The target is a type I restriction modification DNA specificity domain-containing protein from Bacillota.

Target sequence: MFGDPITNSKEWNTFELREGIKEIKYGTSKPPIFSEEGIPFVRATNIKFGRIIENDMKYISEYEAEKIEKCKLSLGDTIIVRSGANTGDNAFVSEEYVGSYGGYDIIVKLNEKINYIFLNALLNSIYRETIIQPLTRRAGQPHLNSEQIQSLVIYNPPIELQNQFADFVKQVDKLKFILHLV

Starting nanobody, numbered sequentially along the chain: DVQLVESGGGLVQPGGSLRLSCAASGRTISTLTMGWFRQAPGKEREFVVAIPRRSSPDDAVSLEGRFTISRDNAKNTVYLQINSLRPEDTAVYYCASIVTNVLVYTDDEDDFNYWGQGTLVTVSS

Computed backbone of the complex, before any changes:
Amino acid sequence: MFGDPITNSKEWNTFELREGIKEIKYGTSKPPIFSEEGIPFVRATNIKFGRIIENDMKYISEYEAEKIEKCKLSLGDTIIVRSGANTGDNAFVSEEYVGSYGGYDIIVKLNEKINYIFLNALLNSIYRETIIQPLTRRAGQPHLNSEQIQSLVIYNPPIELQNQFADFVKQVDKLKFILHLV
Amino acid sequence: DVQLVESGGGLVQPGGSLRLSCAASGRTISTLTMGWFRQAPGKEREFVVAIPRRSSPDDAVSLEGRFTISRDNAKNTVYLQINSLRPEDTAVYYCASIVTNVLVYTDDEDDFNYWGQGTLVTVSS
């Protein structure tokens, strides 16, 4: 739809991702006390293929959540893994994870210039391996920081087109859900 | 285009308190994310406390509650208050800043692009 994000053959305007970021924050480096059930606590192991997955999901009590209120997830936040073997893996926060809490990783809150579903598709395209992965391999253990994320150069189609794309993705996701119920 | 000069280091007794100062020039400190780091002899530099741009001390992220950060906009100066000093607090303390329009909450030294030269704090017997 928008073309190759590396070559930008359709000649979209580009900007540094910082222009589309309202706020960027690191999650807690100290793990909270986990409970058998409660509020989901999203870790790097829960970030696969652009989505949050429930495999081995941890939970926290409301008491523990109050200690890390800064790590509360909102609709459309982008979570980016910042260290370890999966550095650079990313997902957006969907409706079912609103009000959950993010762990160690980076939480990016976007402004109105970029649609979070569009960004998710871009970051999980060939852009993931071509641009993001080389950044993580500098000087030892895989690592990303907020400056590297802010400095990512992306194409920025008009927001109306980004929103049309996002609506299409949402409709495809709804259809997949209905088919599994039937 | 930001210069940072730390002061207030010295020899202190365990259990005491110390306030370090970081005078900034070139930019107004309220527009900067400001932080303090420390490096003990033979150790890697570690995060102490940071305060995001245009925010209050309540928004600061700190290593421990013993460390608090504040701004004095009139003096263009940031303070680190260290309470309940311990021998392991002995280190060179660095002031650092981030110049960005993005609201950044970080403890990662690689995000900080301007640094002072440091002030030594020694906590003795």
């Amino acid at each position: 739809m928008f073309g190759d994000p590396i070559t930008n053959s359709k000649e979209w305007n580009t900007f540094e991702l910082r222009e589309g970021i309202k706020e960027i924050k690191y999650g807690t480096s100290k793990p909270p006390i986990f409970s058998e059930e409660g509020i989901p606590f999203v870790r790097a192991t829960n970030i696969k293929f652009g989505r949050i997955i429930e495999n081995d999901m941890k939970y926290i009590s409301e008491y523990e959540a109050e200690k890390i209120e800064k790590c509360k997830l909102s609709l459309g936040d982008t979570i980016i893994v910042r260290s370890g073997a999966n550095t650079g893996d990313n997902a957006f926060v969907s409706e079912e994870y609103v009000g959950s809490y993010g762990g160690y990783d980076i939480i990016v809150k976007l402004n109105e210039k970029i649609n979070y579903i569009f960004l998710n598709a871009l970051l999980n395209s060939i852009y993931r391996e071509t641009i993001i992965q080389p950044l993580t391999r500098r000087a030892g253990q895989p690592h990303l920081n907020s400056e590297q994320i802010q400095s990512l150069v992306i194409y920025n189609p008009p927001i109306e087109l980004q929103n049309q794309f996002a609506d299409f993705v949402k409709q495809v996701d709804k259809l997949k859900f209905i088919l599994h119920l039937v | 285009d930001v210069q940072l000069v730390e002061s207030g280091g010295g020899l202190v007794q365990p259990g005491g308190s110390l306030r370090l100062s970081c005078a900034a020039s070139g930019r107004t400190i309220s527009t900067l994310t400001m932080g303090w780091f420390r490096q003990a002899p033979g150790k890697e530099r570690e995060f102490v406390v940071a305060i995001p741009r245009r925010s209050s001390p309540d928004d600061a992220v700190s290593l421990e509650g013993r460390f608090t950060i504040s701004r004095d906009n009139a003096k263009n100066t940031v303070y680190l208050q260290i309470n309940s000093l311990r021998p392991e607090d002995t280190a060179v303390y660095y002031c650092a800043s981030i110049v960005t329009n993005v609201l950044v909450y970080t403890d990662d030294e690689d995000d900080f692009n301007y640094w002072g030269q440091g002030t030594l704090v020694t906590v003795s017997s």

All structures and binding changes described here are computed predictions, not laboratory measurements.

Next to the starting design, which serves as the first reference, the L103W+D111L mutant is predicted to bind the target worse. In the binder's CDR3 loop, L103 rests against target E23, while D111 hydrogen-bonds to target Y26 and S146 and to the backbone of S146 and E147. A leucine side chain cannot make these bonds, a plausible cost, although the mutant has no reliable pose to confirm it.

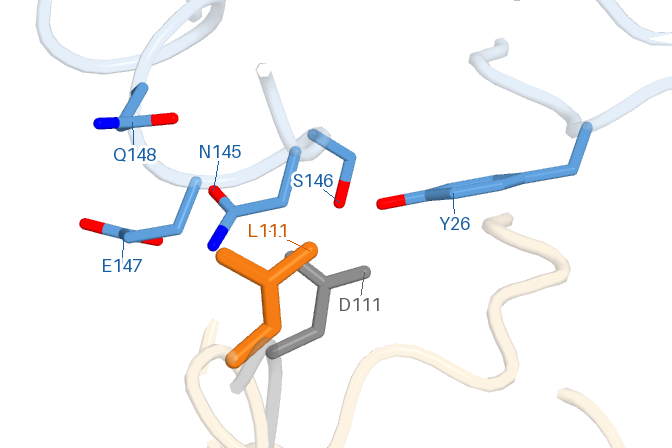
D111L overlaid on the reference pose near target Y26 and N145 to Q148, with the old side chain gray, the new one orange and target residues blue. Only one of the repeated predictions is pictured each time, with dashes for its possible hydrogen bonds; the text follows the consensus of the predictions, so the two can differ.

The V104L+D107S mutations greatly reduce predicted affinity. Binder V104 lies against target I24, and binder D107 forms a salt bridge with target R82. Serine removes the charge, and leucine gives up the β-branching that suits an extended backbone. Either could matter, and the new binding geometry is uncertain.

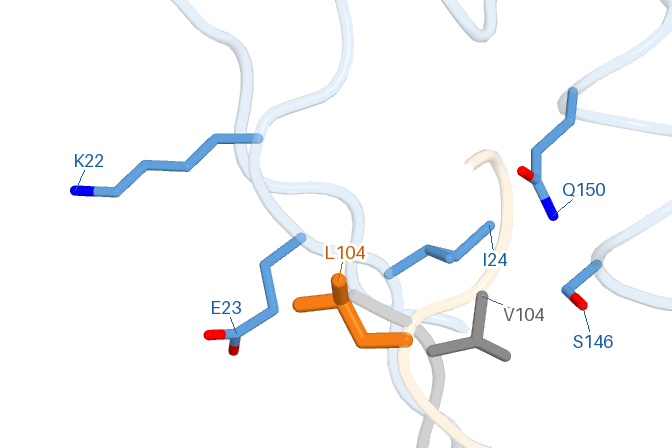
V104L overlaid on the reference pose near target I24, S146 and Q150.

Modeling suggests that, upon D108N+D110E+D111L, the binder loses much of its affinity. In the reference, binder D108 leans on target Y26 and hydrogen-bonds to target H143, whereas binder D110 only grazes the surface. The mutant cannot be placed with confidence, but removing the carboxylates at 108 and 111 probably weakens the polar network around target Y26.

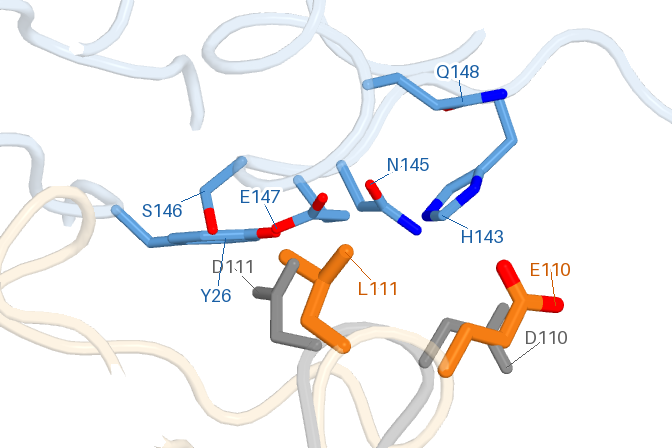
D111L and D110E overlaid on the reference pose near target Y26, H143, N145 and S146.

For the L103R+T106Q+D111F mutant, the computed affinity declines. Binder T106, which sits against target Y26, becomes longer and more flexible, and phenylalanine offers none of the side-chain hydrogen bonds of D111. Without a dependable pose, the loss cannot be divided among the three mutations.

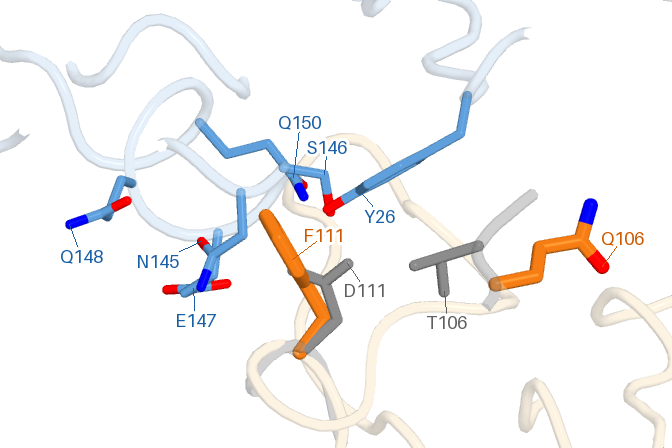
D111F and T106Q overlaid on the reference pose near target Y26, S146 and E147.

As a result of V104Y+D110E, a great deal of predicted affinity is lost. Tyrosine may be too large for the place valine occupies beside target I24, while glutamate keeps the charge at binder position 110 but extends its reach. No clear pose emerges to test either idea.

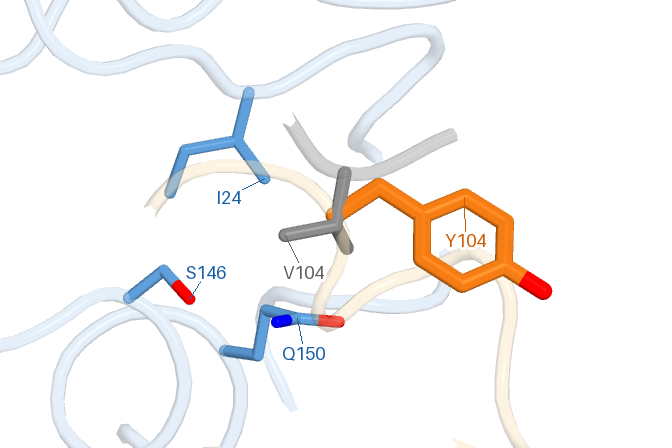
V104Y overlaid on the reference pose near target I24, S146 and Q150.

Following P52A+N101T+L103R, the binder is expected to bind more tightly, and this mutant becomes the reference. Binder R103 keeps leucine's contact with target E23 and its backbone hydrogen bond to target I24, and adds a salt bridge to E23. Binder T101 brushes target R18, and A52 in CDR2 makes no lasting contact. Elsewhere, target R82 switches its salt bridge from binder D107 to D108, and binder V104 eases away from target I24. The new charge pair is an attractive explanation, though it is not tested alone.

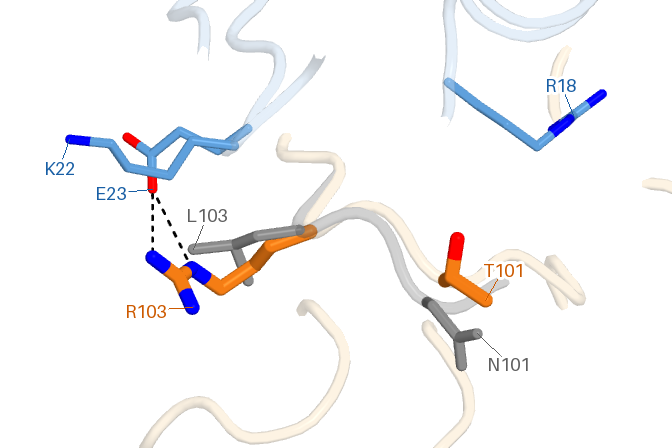
L103R and N101T with target R18, K22 and E23.

Next to this reference, the T100L+V104L+D108Y mutant is predicted to bind far worse. Binder T100 hydrogen-bonds to Q150 on a target helix, and binder D108 pairs with target R82. The mutations remove both the hydroxyl and the charge, and repeat V104L from an earlier losing mutant. The modeled complex is too uncertain to separate these effects.

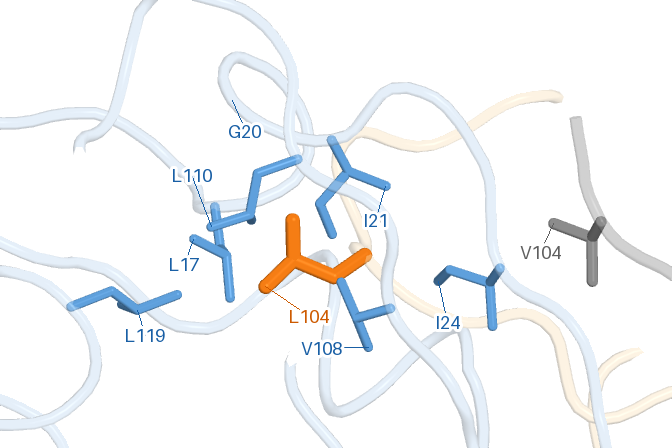
V104L overlaid on the reference pose near target residues including L17, I21 and I24.

The T100L+Y105H+D111A mutations sharply reduce modeled affinity. Binder Y105 lies along target K25, and its backbone hydrogen-bonds to that of target I24 and Y26, as in a β-sheet. Histidine offers less surface there, and positions 100 and 111 lose their polar groups. Several anchors probably weaken together, although no trustworthy pose is obtained.

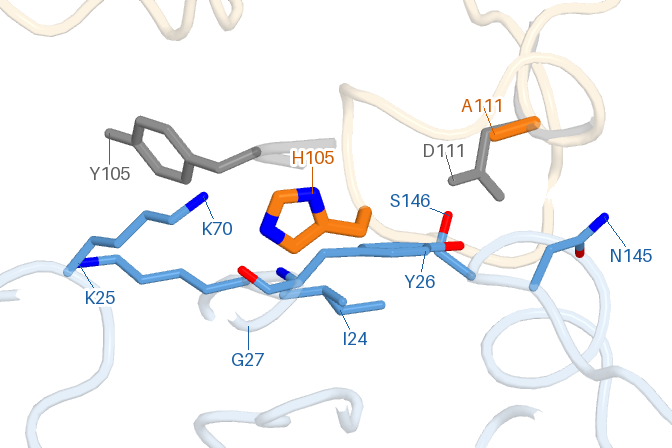
Y105H and D111A overlaid on the reference pose near target I24, K25, Y26 and S146.

Modeling suggests that, upon T33N+R54G, the binder gains affinity, and both mutations pass into the reference. Neither position 33 in CDR1 nor 54 in CDR2 touches the target steadily, before or after. Binder R103 gains a backbone hydrogen bond to target K22, while binder D108 loses its salt bridge to target R82. These contacts do not clearly explain the gain, which may be indirect.

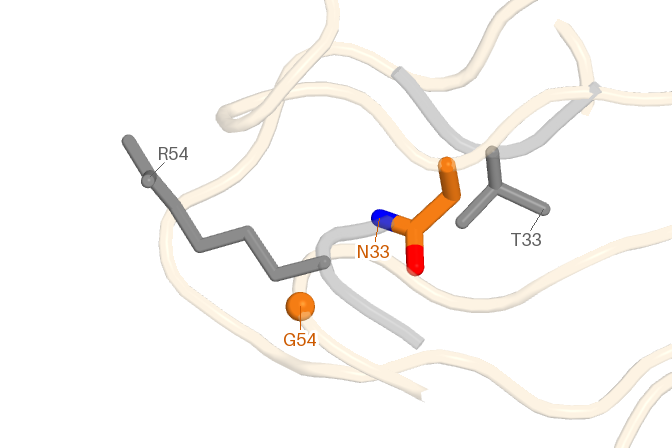
T33N and R54G, with no target residue close enough to be drawn.

For the D59K+T100V+D111L mutant, predicted affinity declines steeply. Binder D59 in CDR2 has no stable target partner, so suspicion falls on the other two sites, though the mutant's placement is unresolved. Valine matches threonine in shape but has no hydroxyl to offer target Q150, and leucine again lacks the carboxylate that suits target Y26 and S146.

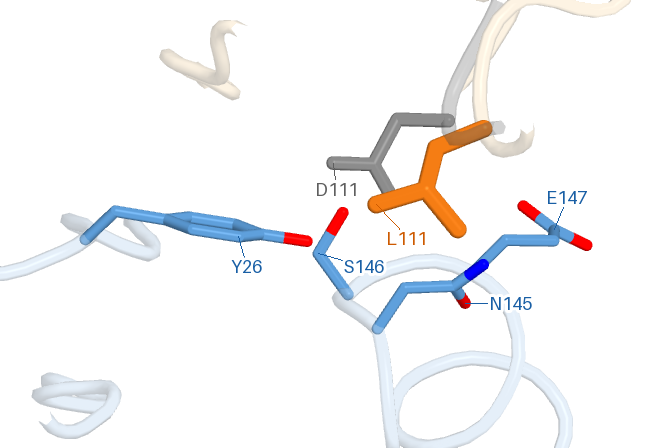
D111L overlaid on the reference pose near target Y26, N145, S146 and E147.

As a result of D108G+D110S, computed affinity is lost. Glycine gives up the packing against target Y26 and the hydrogen bond to target H143, and serine loses a glancing contact with target N145. Binder R103 also comes close to the like charge of target K22. Both the lost contacts and this repulsion may contribute.

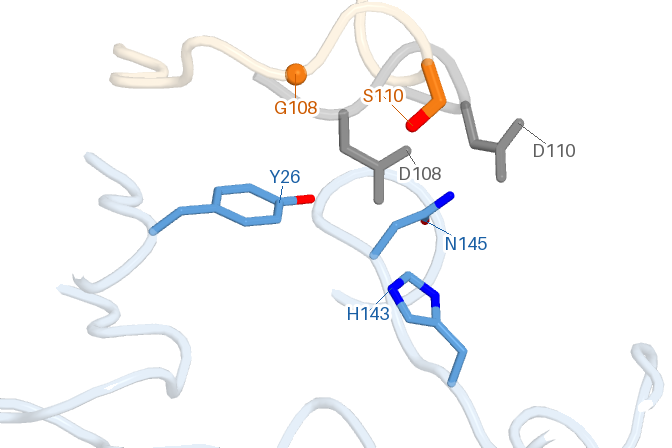
D108G and D110S with target Y26, H143 and N145.

Following T100P+D110Q+D111E, the binder is expected to bind far less tightly. Proline removes the hydroxyl near target Q150 and constrains the backbone, while glutamine neutralizes position 110. Glutamate preserves the charge at 111 but may overshoot target Y26 and S146. With no settled pose, these remain inferences.

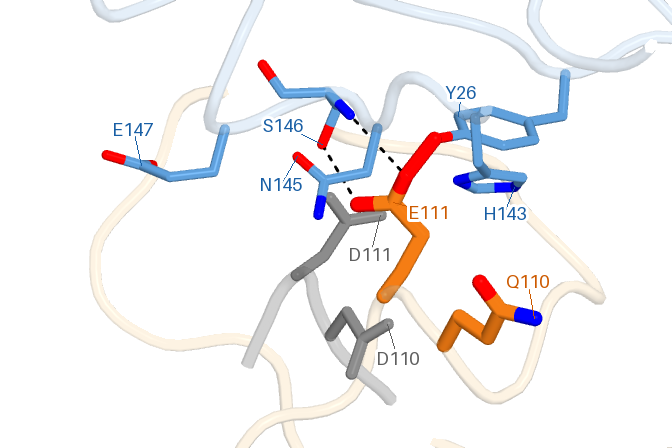
D111E and D110Q with target Y26, H143, N145, S146 and E147.

Next to the reference, the Y105T+T106F mutant is predicted to bind far worse. The binder loses the ring that covers target E23 and K25, and acquires one where a small threonine meets target Y26. The order of large and small side chains along this strand seems to matter, although the mutant's own contacts cannot be reliably read.

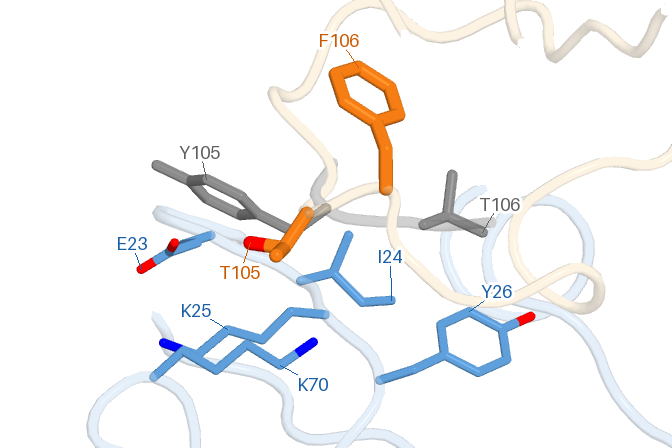
Y105T and T106F with target E23 to Y26 and K70.

The L32I+I98F+N113T mutations enhance predicted affinity and are carried into the reference. Of the three, only F98 in CDR3 reaches the target, lightly touching S146 where isoleucine had no steady contact. Meanwhile, binder V104 settles against target I24 and S146, binder D107 regains its salt bridge with target R82, and binder R103 loses its backbone bond to target K22. Together, the mutations may help by adjusting how CDR3 sits.

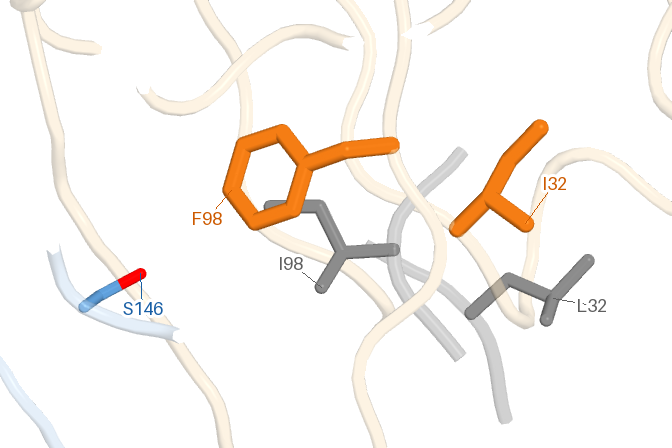
I98F and L32I with target S146.

Modeling suggests that, upon Y105L+D107E+D108G, the binder loses a large part of its affinity. Binder L105 keeps the backbone pairing but no longer rests on target K25. Binder E107 retains a hydrogen bond to target S29 but trades target R82 for K70 as its salt-bridge partner. Glycine at 108 gives up target Y26 and H143 and only skims R82, and binder D110 loses its packing with target H143 and a hydrogen bond to N145. Backbone pairing apparently cannot make up for these side-chain losses.

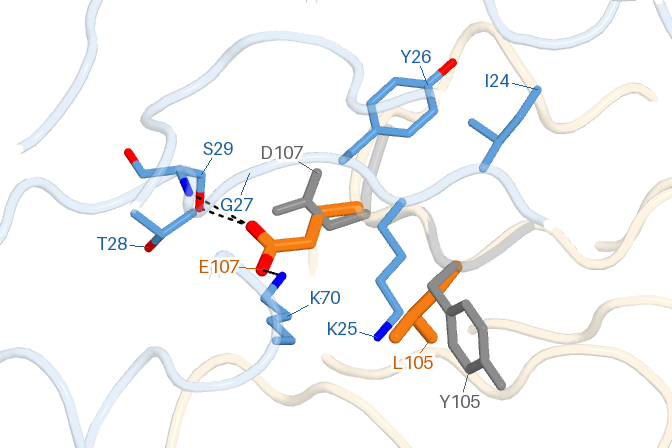
Y105L and D107E with target I24 to S29 and K70.

The best design overall is P52A+N101T+L103R+T33N+R54G+L32I+I98F+N113T. It is predicted to bind far better than the start, with moderate confidence in the modeled interface.

Final sequence: DVQLVESGGGLVQPGGSLRLSCAASGRTISTINMGWFRQAPGKEREFVVAIARGSSPDDAVSLEGRFTISRDNAKNTVYLQINSLRPEDTAVYYCASFVTTVRVYTDDEDDFTYWGQGTLVTVSS

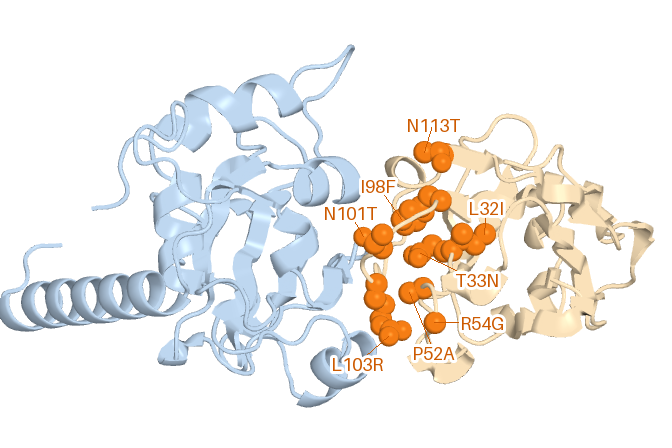
The final complex, with the target pale blue, the binder pale orange and side chains that differ from the start as orange spheres.

For this target, the predictions favor a CDR3 that pairs its backbone, at binder positions 103 and 105, with the target strand at I24 and Y26. Along that stretch they favor a hydroxyl at binder T100 for target Q150, compact valines at 102 and 104 against target I21 and I24 respectively, tyrosine at 105 over target K25, and a small threonine at 106 beside target Y26. Arginine suits binder position 103, although its salt bridge to target E23 does not persist in the final model.

Beyond the strand, they favor a cluster of binder aspartates: D107 for target S29 and R82, D108 for target Y26, R82 and H143, D110 for target R138, H143 and N145, and D111 for target Y26 and S146. Every mutant that replaces one of these, enlarges V104, or alters T100, Y105 or T106 is predicted to bind worse, though no mutation is tested singly. The modeled gains come from leaving these anchors intact and varying mainly positions with little or no direct contact.